Q: The target is a HicA-like toxin from Bacteria, and the sequence shown may be only one domain of it. The binder is a nanobody of 115 residues, and both chains are numbered straight through from their first residue.

Target: MADRPRHPHKEIEAVVADAERKGWRWRKMGHWGRLFCPHAGRDGCQIGVNGTPKNPEDHARQVMRAIARCPHGMEDGS

Starting binder: QVQLVESGGGLVQAGGSLRLSCAASGFTLRNYSMYWYRQAPGKEREWVAAILSSGRLTEYADSVKGRFTISRDNAKNTVYLQMNSLKPEDTAVYYCYVYVDSHYWGQGTQVTVSA

Predicted structure:
Amino acid sequence: MADRPRHPHKEIEAVVADAERKGWRWRKMGHWGRLFCPHAGRDGCQIGVNGTPKNPEDHARQVMRAIARCPHGMEDGS
Amino acid sequence: QVQLVESGGGLVQAGGSLRLSCAASGFTLRNYSMYWYRQAPGKEREWVAAILSSGRLTEYADSVKGRFTISRDNAKNTVYLQMNSLKPEDTAVYYCYVYVDSHYWGQGTQVTVSA
Repeated sequence: MADRPRHPHKEIEAVVADAERKGWRWRKMGHWGRLFCPHAGRDGCQIGVNGTPKNPEDHARQVMRAIARCPHGMEDGS
Repeated sequence: QVQLVESGGGLVQAGGSLRLSCAASGFTLRNYSMYWYRQAPGKEREWVAAILSSGRLTEYADSVKGRFTISRDNAKNTVYLQMNSLKPEDTAVYYCYVYVDSHYWGQGTQVTVSA
């Protein structure tokens, strides 16, 4: 449960940790992992997080953008 | 208790600039990612900008990239949105947002851009 590996890139690690604080769930998939949005259900958002992205800061920005745009993570089901 | 208070909105002509402020209390903003959203009448709320908890990474919606800048002042516990080259389609109520132990929104500040 609390065994998520720290991402090797600090900015990606920070984005993932922020998502988890907001209720996103991390799961080990492939060589690193994926984030699943806080809403239960088959239509929840997923975001792949690469372990060794070609451009780590761009990847961090992509994950930030996907989290911020998720329609389910704010007030949608409440 | 967590509170966010936006200010700095107003009426401006197209091409003008405004700086919005979001004063935070009840938490230390440097430990959290902060976001700006906006909502125009009859439209769904949309994300505008985000600043990561570290303060080093920022990201923007495509519609505002290059025109808007999010920043923060940790000493004042305040986040800013500098809006340049404003367009009528930027007209909306702007909200700041944070997740601490729940979702927190400010009351919003109105931005109106006239043609």

A: Every structure discussed here is a computer model, and every verdict on binding rests on a computed judgement of the modelled interface, not on a measurement.

Q: The first step makes the substitutions Leu57→Phe/Tyr97→Gly in the starting binder. What is the effect on its affinity for the target?

A: Predicted affinity decreases, and by a wide margin, so the starting binder remains the best design so far. Leu57, in CDR2, packs against the target's Glu11 and Glu57, while Tyr97, in CDR3, lies against the target's Met74. The changed binder has no reliably modelled placement, so its new contacts can't be read. Glycine has no side chain to replace the tyrosine ring, which may be part of the trouble, but the two substitutions aren't separated.

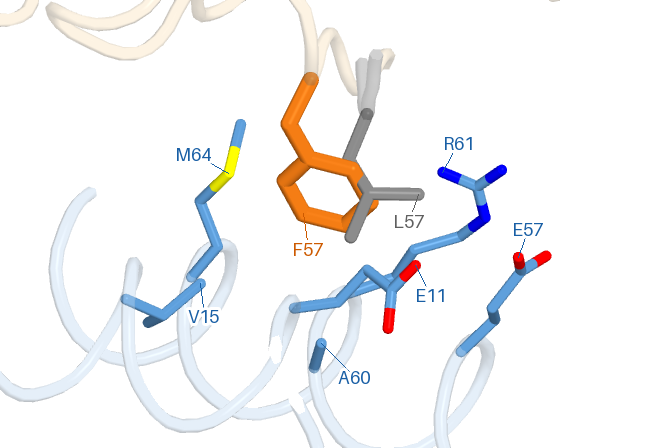
Leu57→Phe, with the old side chain in gray, the new one in orange and target residues including Glu11, Glu57, Arg61 and Met64 in blue. Here and below, any dashes link polar atoms that lie close in one sampled model; the text goes by what most predictions agree on, which may be fewer bonds.

Q: Next, Leu52→Ser/His103→Leu. Is there any binding benefit?

A: None is predicted; the pair is a large liability, and the starting binder stays in front. Leu52 in CDR2 sits among the target's Ala14, Val15 and Met64, a greasy patch. His103 in CDR3 touches Met74. Again the model settles on no dependable pose. A plausible reason is that serine is too small and polar to fill leucine's place, though leucine at 103 could share the blame.

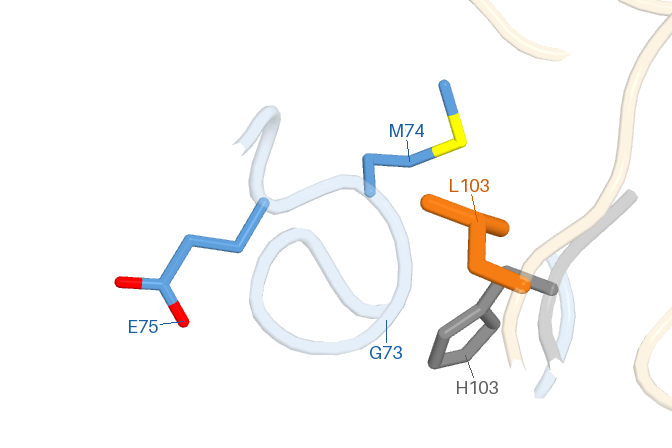
His103→Leu, shown with the target's Gly73, Met74 and Glu75.

Q: Does Leu57→Glu/Glu59→Ile do anything to binding at all?

A: Yes, it is predicted to weaken it, so neither substitution is kept. Glu59, in CDR2, starts out packed against the target's Arg61 and Arg65, with a salt bridge to Arg65. Isoleucine there still touches Arg61 and gains Met64, but it can't form the salt bridge. Glu57 of the binder finds a new salt bridge with the target's Lys10. The whole pose shifts, and Tyr37 loses its hydrogen bond to the backbone of Ala68. One likely factor is the loss of a negative charge facing two arginines, which the new bridge to Lys10 doesn't appear to repay.

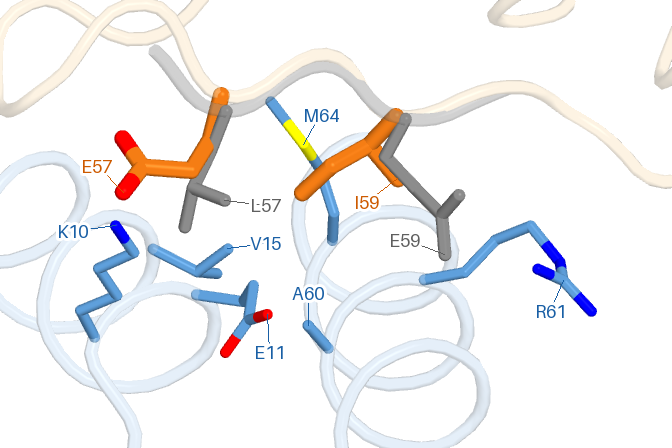
Leu57→Glu and Glu59→Ile, with the old binder laid onto the new pose, near the target's Lys10, Glu11, Arg61 and Met64.

Q: How does predicted affinity change with Ser53→Asn/Tyr99→Gln?

A: Predicted affinity falls, and the best design so far is still the starting one. Ser53 in CDR2 only grazes the target's Asp18, and asparagine makes no lasting contact. Tyr99 in CDR3 rests on the target's Arg21 and Lys22. Glutamine keeps Lys22 and adds a hydrogen bond to its backbone, but Arg21 is lost. The missing aromatic surface may matter more than the added hydrogen bond, with asparagine's share unknown.

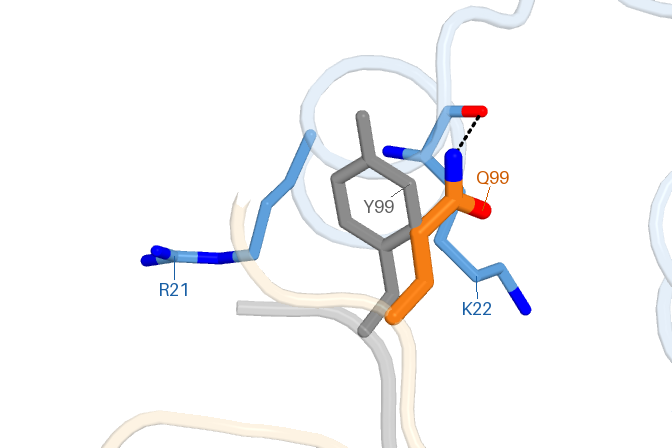
Tyr99→Gln beside the target's Arg21 and Lys22.

Q: Would you expect Ser33→His/Val100→Ile to loosen this binder's hold on the target?

A: Yes, the hold is predicted to loosen, and the pair is dropped. Ser33, in CDR1, hydrogen-bonds to the target's Asp18. Histidine packs against Asp18 and Ala14 and hydrogen-bonds to the backbone of Ala14 instead. Nearby, Leu52 loses its contact with Ala14. Position 100, in CDR3, makes only slight contact with Arg21 before and after. Histidine's bulk probably disturbs a spot that suits a small side chain.

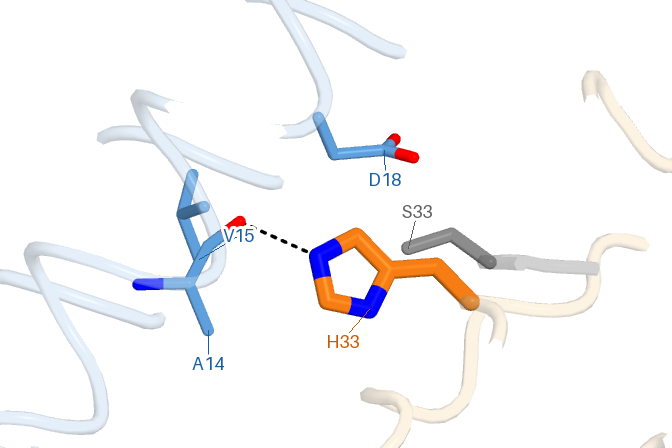
Ser33→His, with the target's Ala14, Val15 and Asp18.

Q: Stronger binder, weaker binder or no change: which bin suits Arg56→Gly/Leu57→Glu?

A: Weaker binder, by a large predicted margin, so the starting binder is still the one to beat. Arg56 and Leu57 are neighbours in CDR2, and both lie against the target's Glu11; Leu57 also reaches Glu57. With the changes there is no trustworthy pose. Charge offers a possible reason: the pair removes a positive residue and adds a negative one beside target acids.

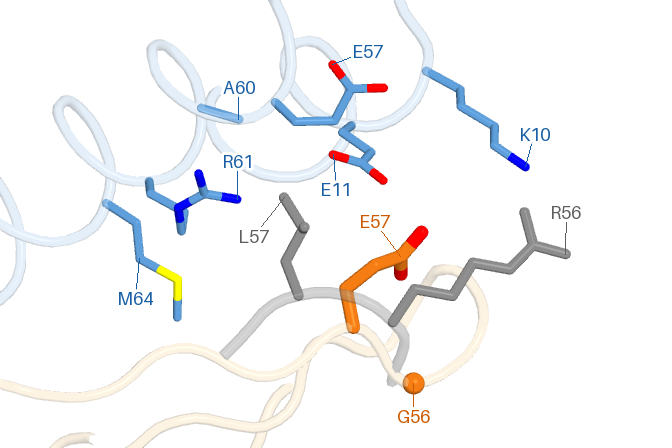
Arg56→Gly and Leu57→Glu, with the target's Lys10, Glu11, Glu57 and Arg61.

Q: What does Ser54→Asn/His103→Asn do to the binder's affinity for the target?

A: Predicted affinity increases, and both substitutions are carried forward in a new best design so far. Asn54, in CDR2, keeps the hydrogen bond that Ser54 made to the target's Glu11. The larger change is in CDR3, where Asn103 still touches Met74 and now also hydrogen-bonds to the backbone of Gly73 and Glu75. Trp105 gains a hydrogen bond to the backbone of Met74, and Leu57 reaches Arg61. Asparagine's small polar side chain seems suited to the exposed backbone of this loop, though the pair was judged together.

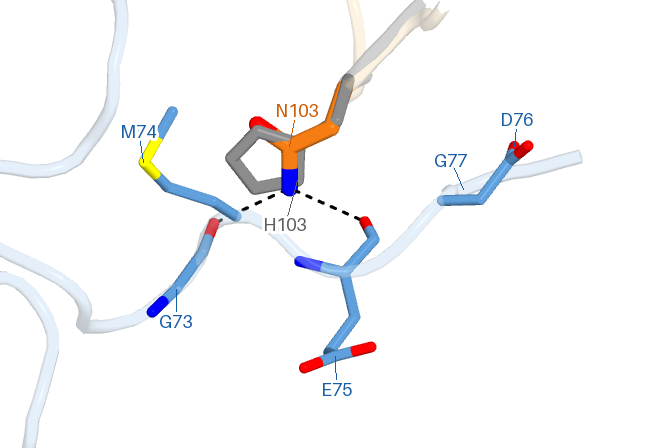
His103→Asn at the target loop, with Gly73, Met74, Glu75, Asp76 and Gly77.

Q: Starting from that design, is there any binding benefit from Tyr35→Trp/Thr58→Leu?

A: No, it is a predicted liability, and the best design so far is unchanged. Tyr35 in CDR1 packs against the target's Ala68, and so does the tryptophan. Position 58 in CDR2 holds Arg61 through a hydrogen bond from its own backbone, which leucine preserves. The only listed loss is Trp47's contact with Arg69. That hardly explains the result; tryptophan's extra size is a possible cause, no more.

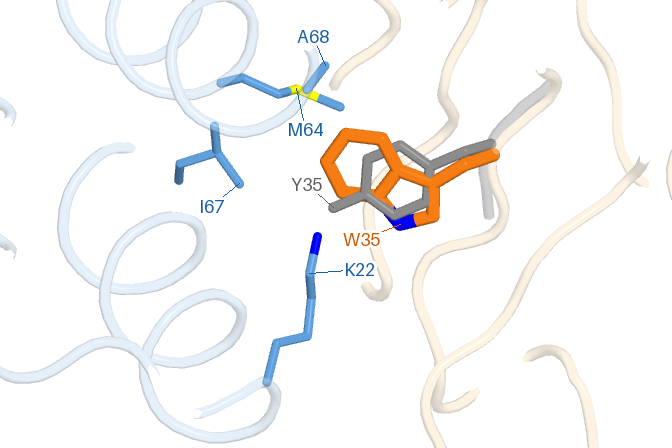
Tyr35→Trp, with the target's Lys22, Met64, Ile67 and Ala68.

Q: Does Tyr35→Trp/Asn103→Ile do anything to binding?

A: Yes, it is predicted to weaken it severely, so Tyr35 and Asn103 both stay. Tyr35 again starts against Ala68, and Asn103 starts with its hydrogen bonds to the backbone of Gly73 and Glu75. The model finds no convincing placement for the changed binder. Isoleucine can't hydrogen-bond through its side chain, which probably hurts at this loop, but tryptophan is present too.

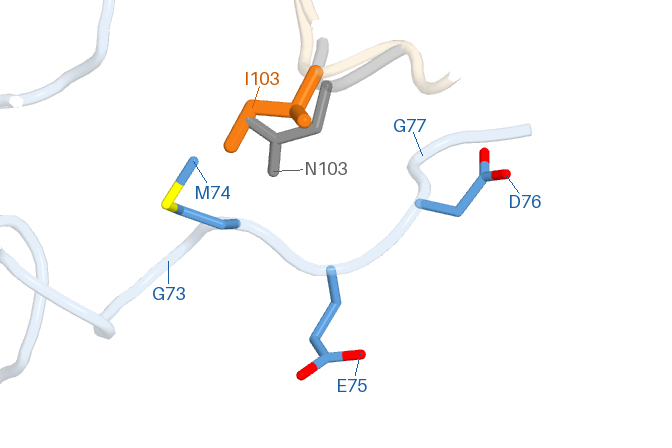
Asn103→Ile, laid onto the earlier design's pose, with the target's Gly73, Met74, Glu75, Asp76 and Gly77.

Q: What change in predicted affinity follows from Tyr32→Gln/Tyr35→Asp, both in CDR1?

A: Predicted affinity falls a long way, and neither substitution is kept. Tyr32 packs against the target's Arg21, which glutamine hardly reaches. Asp35 trades the contact with Ala68 for a salt bridge to Lys22. Ser33 also loses its hydrogen bond to Asp18, and Trp47 loses Arg69. It seems that one salt bridge can't make up for two missing aromatic rings.

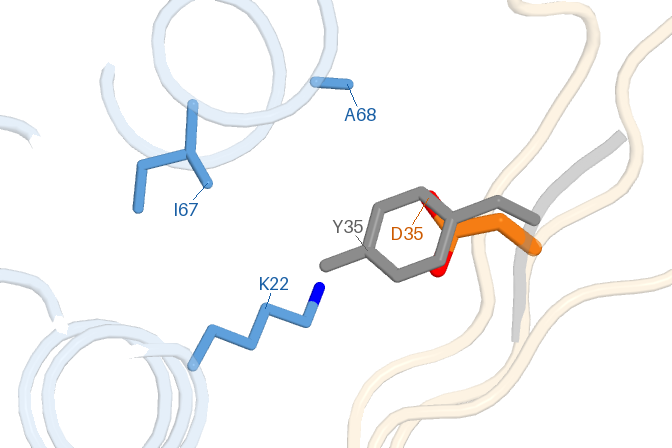
Tyr35→Asp, with the target's Lys22, Ile67 and Ala68.

Q: Would Ser33→Thr/Ser102→Arg loosen the hold?

A: No, it is predicted to tighten it, and the pair joins the best design so far. Thr33 keeps the hydrogen bond to the target's Asp18. Ser102, in CDR3, has no lasting contact, whereas Arg102 packs against Gly77 and Ser78. Next to it, the backbone of Asn103 gains a hydrogen bond with the backbone of Ser78. Arginine's length is the likely advantage at 102, although threonine's contribution isn't isolated.

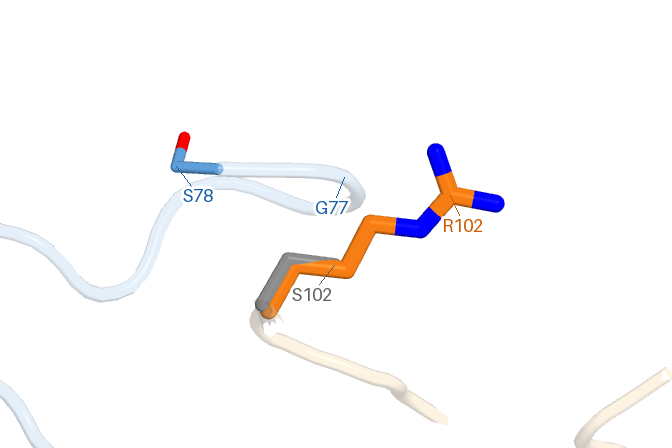
Ser102→Arg beside the target's Gly77 and Ser78.

Q: Which bin for Tyr97→Phe/Tyr99→Arg: stronger, weaker or no change?

A: No change, as predicted, so the best design so far keeps both tyrosines. Phe97 still packs against the target's Met74. Arg99 stays on Arg21 and Lys22 and hydrogen-bonds to the backbone of Arg21 and Ser78. Meanwhile Tyr35 swaps its hydrogen bond from Lys22 to Asp18, and Ser53 loses its own to Asp18. The gains and losses may simply cancel, with arginine's new bonds offset by its positive charge near two others.

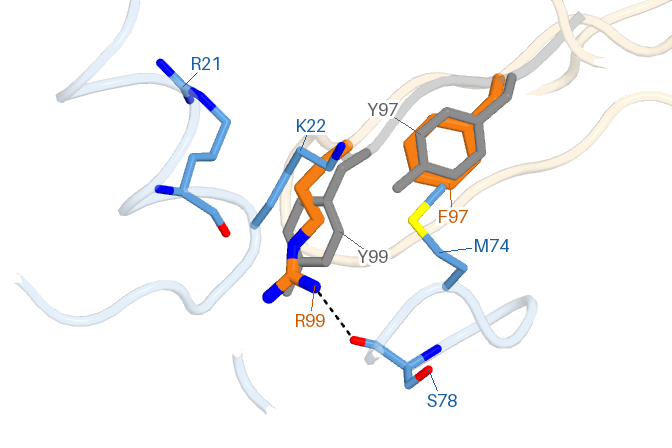
Tyr97→Phe and Tyr99→Arg, with the target's Arg21, Lys22, Met74 and Ser78.

Q: How does Thr33→Lys/Arg102→Val affect affinity?

A: Predicted affinity decreases sharply, and the design stays as it was. Thr33 hydrogen-bonds to the target's Asp18, and Arg102 covers Gly77 and Ser78. The new binder has no pose worth reading. Lysine's charge is opposite to that of Asp18, so charge alone doesn't account for the drop; its length may be a poor fit where threonine sat.

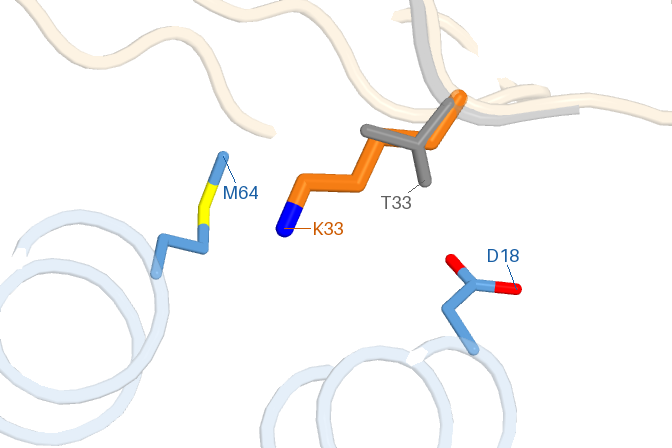
Thr33→Lys, laid onto the earlier design's pose, with the target's Asp18 and Met64.

Q: Any binding benefit from Leu57→Phe/Arg102→Phe?

A: None; a predicted liability, so Leu57 and Arg102 remain. In this design Leu57 touches the target's Glu11, Ala60, Arg61 and Met64, and phenylalanine keeps all four and adds Glu57. Phe102, though, has no lasting contact where Arg102 met Gly77 and Ser78. Arg56 loses a salt bridge with Glu11, and the backbone bond between Asn103 and Ser78 goes. The loss at 102 is a reasonable suspect, but phenylalanine at 57 isn't cleared.

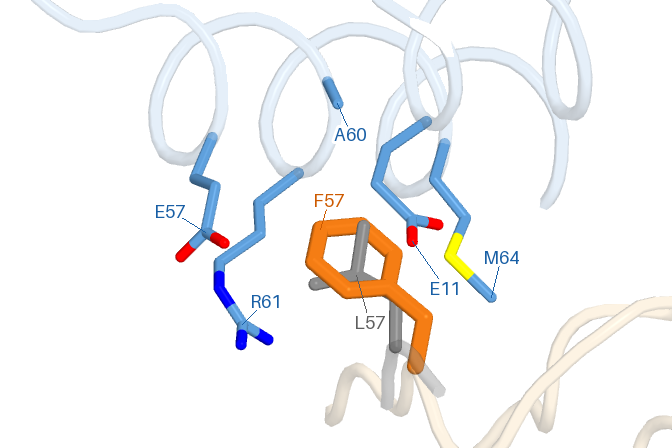
Leu57→Phe, with the target's Glu11, Glu57, Ala60, Arg61 and Met64.

Q: Does Ala50→Val/Tyr104→Arg do anything to binding?

A: Yes, it is predicted to strengthen it, and both substitutions enter the best design so far. Ala50, in CDR2, only brushes the target's Met64, while valine packs firmly against it. Leu52 also gains contact with Glu11. Position 104, in CDR3, has a slight touch on Asp76 before and after. Valine's extra greasy surface is the clearest gain, yet arginine's part remains untested.

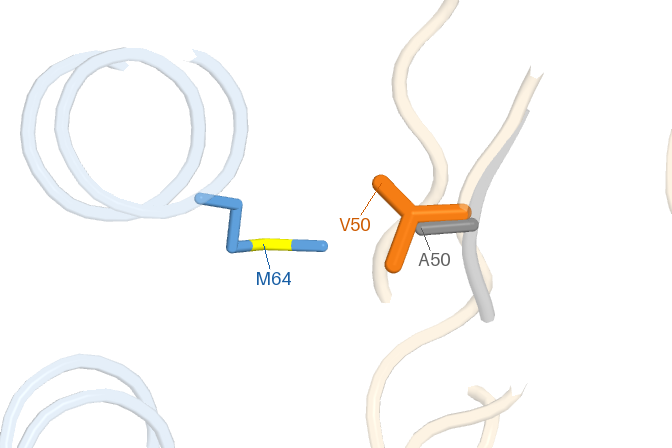
Ala50→Val beside the target's Met64.

Q: What happens to predicted affinity with Ser53→Ala/Asn103→Thr?

A: Predicted affinity falls, and the pair is rejected. Ser53 now hydrogen-bonds to the target's Asp18, which alanine can't do. Asn103 bonds to the backbone of Gly73, Glu75 and Ser78, and its own backbone pairs with Gly77 and Ser78. Threonine only skims this loop. Trp105 also loses its bond to the backbone of Met74. Threonine is polar too, so polarity alone doesn't seem to be enough at 103.

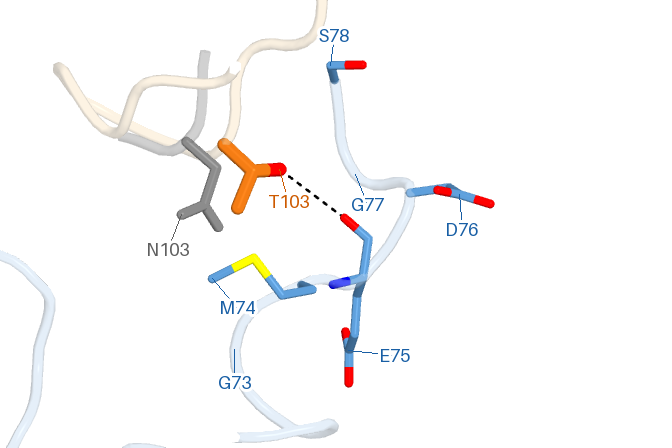
Asn103→Thr at the target loop from Gly73 to Ser78.

Q: Would Leu52→Glu/Asn103→Phe loosen the hold?

A: Yes, by a large predicted margin, and the best design so far stands. Leu52 packs against the target's Glu11, Ala14, Val15 and Met64; glutamate keeps only Met64. Phe103 still covers Gly73, Met74 and Glu75 but makes none of asparagine's hydrogen bonds, and Arg102 loses Gly77 and Ser78. A negative charge in a greasy spot near Glu11 is probably unwelcome, but both changes could be costly.

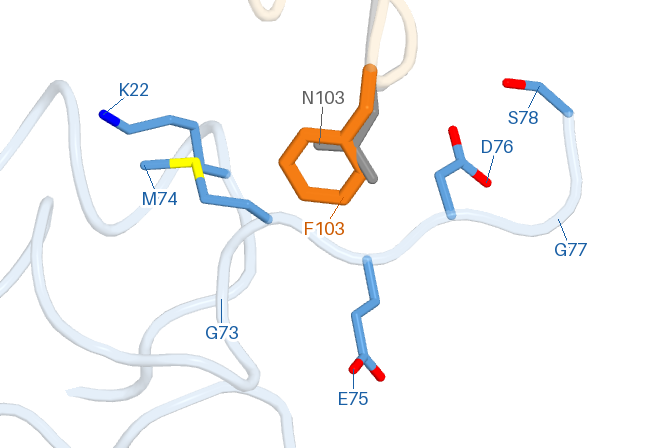
Asn103→Phe, with the target's Lys22 and the loop from Gly73 to Ser78.

Q: Which bin for Thr58→Ser/Arg102→Ile?

A: No change is predicted, so Thr58 and Arg102 are retained. Serine keeps the backbone hydrogen bond to the target's Arg61, and Ile102 covers Gly77 and Ser78 just as arginine does. This suggests that reach and surface matter more at 102 than positive charge.

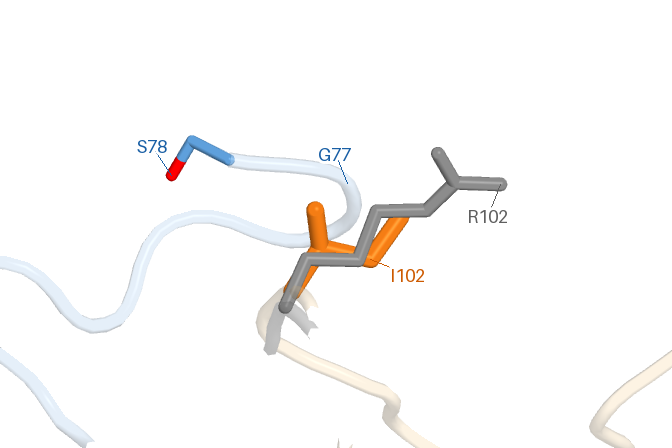
Arg102→Ile beside the target's Gly77 and Ser78.

Q: What is the effect of Val50→Ile/Tyr99→Asp on affinity?

A: Predicted affinity decreases greatly, and neither substitution is adopted. Ile50 still packs against the target's Met64. Asp99 keeps Lys22 but loses Arg21 and sits close to Asp18, which carries the same charge. Arg102 loses Ser78, and the backbone of Asn103 loses its bonds with Gly77 and Ser78. Repulsion between the two aspartates is a likely contributor, though isoleucine isn't ruled out.

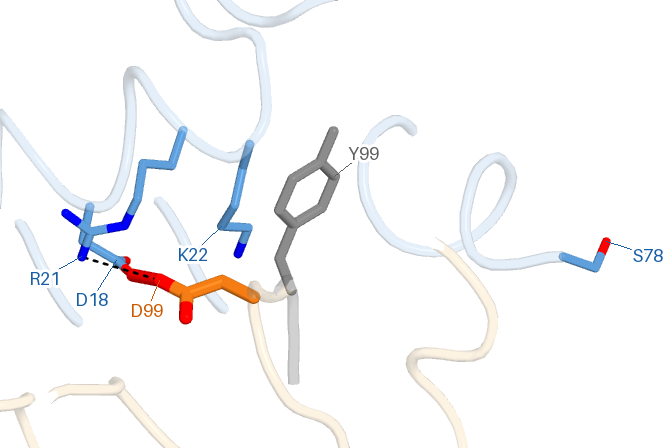
Tyr99→Asp, with the target's Asp18, Arg21, Lys22 and Ser78.

Q: Which design is the overall best, and how does it compare with the start?

A: It is the one that gained Ala50→Val/Tyr104→Arg, on top of Ser54→Asn/His103→Asn and Ser33→Thr/Ser102→Arg. It is predicted to bind far better than the starting binder, and its modelled interface is confident.

Final binder: QVQLVESGGGLVQAGGSLRLSCAASGFTLRNYTMYWYRQAPGKEREWVAVILSNGRLTEYADSVKGRFTISRDNAKNTVYLQMNSLKPEDTAVYYCYVYVDRNRWGQGTQVTVSA

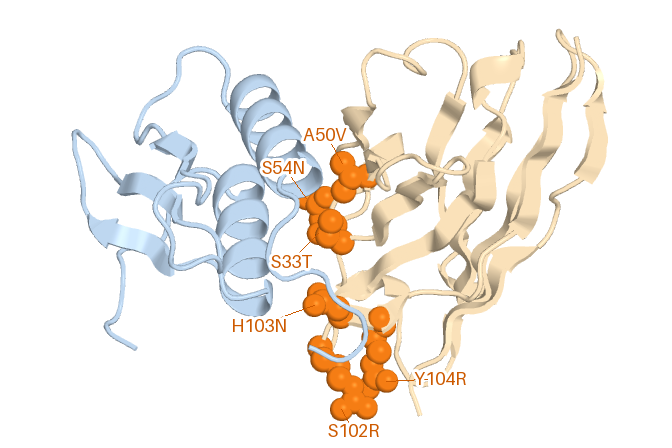
The whole final complex, with the target in pale blue, the binder in pale orange and the side chains that differ from the start as orange spheres.

Q: What does this target want from a binder?

A: The predictions favor three kinds of contact. The first is a greasy core in CDR2. Leu52 sits among Ala14, Val15 and Met64 of the target, and serine or glutamate there goes with large losses. Val50 adds to the packing on Met64, and Leu57 did better than glutamate or phenylalanine in every pairing tried.

The second is matched charge and polarity along the helices. Glu59 and Asp62 face the target's Arg65, and Arg56 faces Glu11 and Glu57. A small hydroxyl side chain at 33 suits Asp18, where histidine and lysine accompany weaker predictions. Tyrosines at 32 and 35 look worth keeping, since even tryptophan at 35 brings no gain. Position 99 tolerates arginine, but glutamine and especially aspartate come with losses.

The third is a close fit to the loop from Gly73 to Ser78. Asparagine at 103 is favored over histidine, leucine, isoleucine, threonine and phenylalanine, apparently because it can bond to the loop's backbone. At 102, a side chain that reaches Gly77 and Ser78 is enough, whether arginine or isoleucine.

What to avoid, then, is negative charge near Glu11 or Asp18, bulk at 33, and greasy side chains at 103. Every step changed two residues at once, so these lessons about single positions are inferences, and none has been tested by measurement.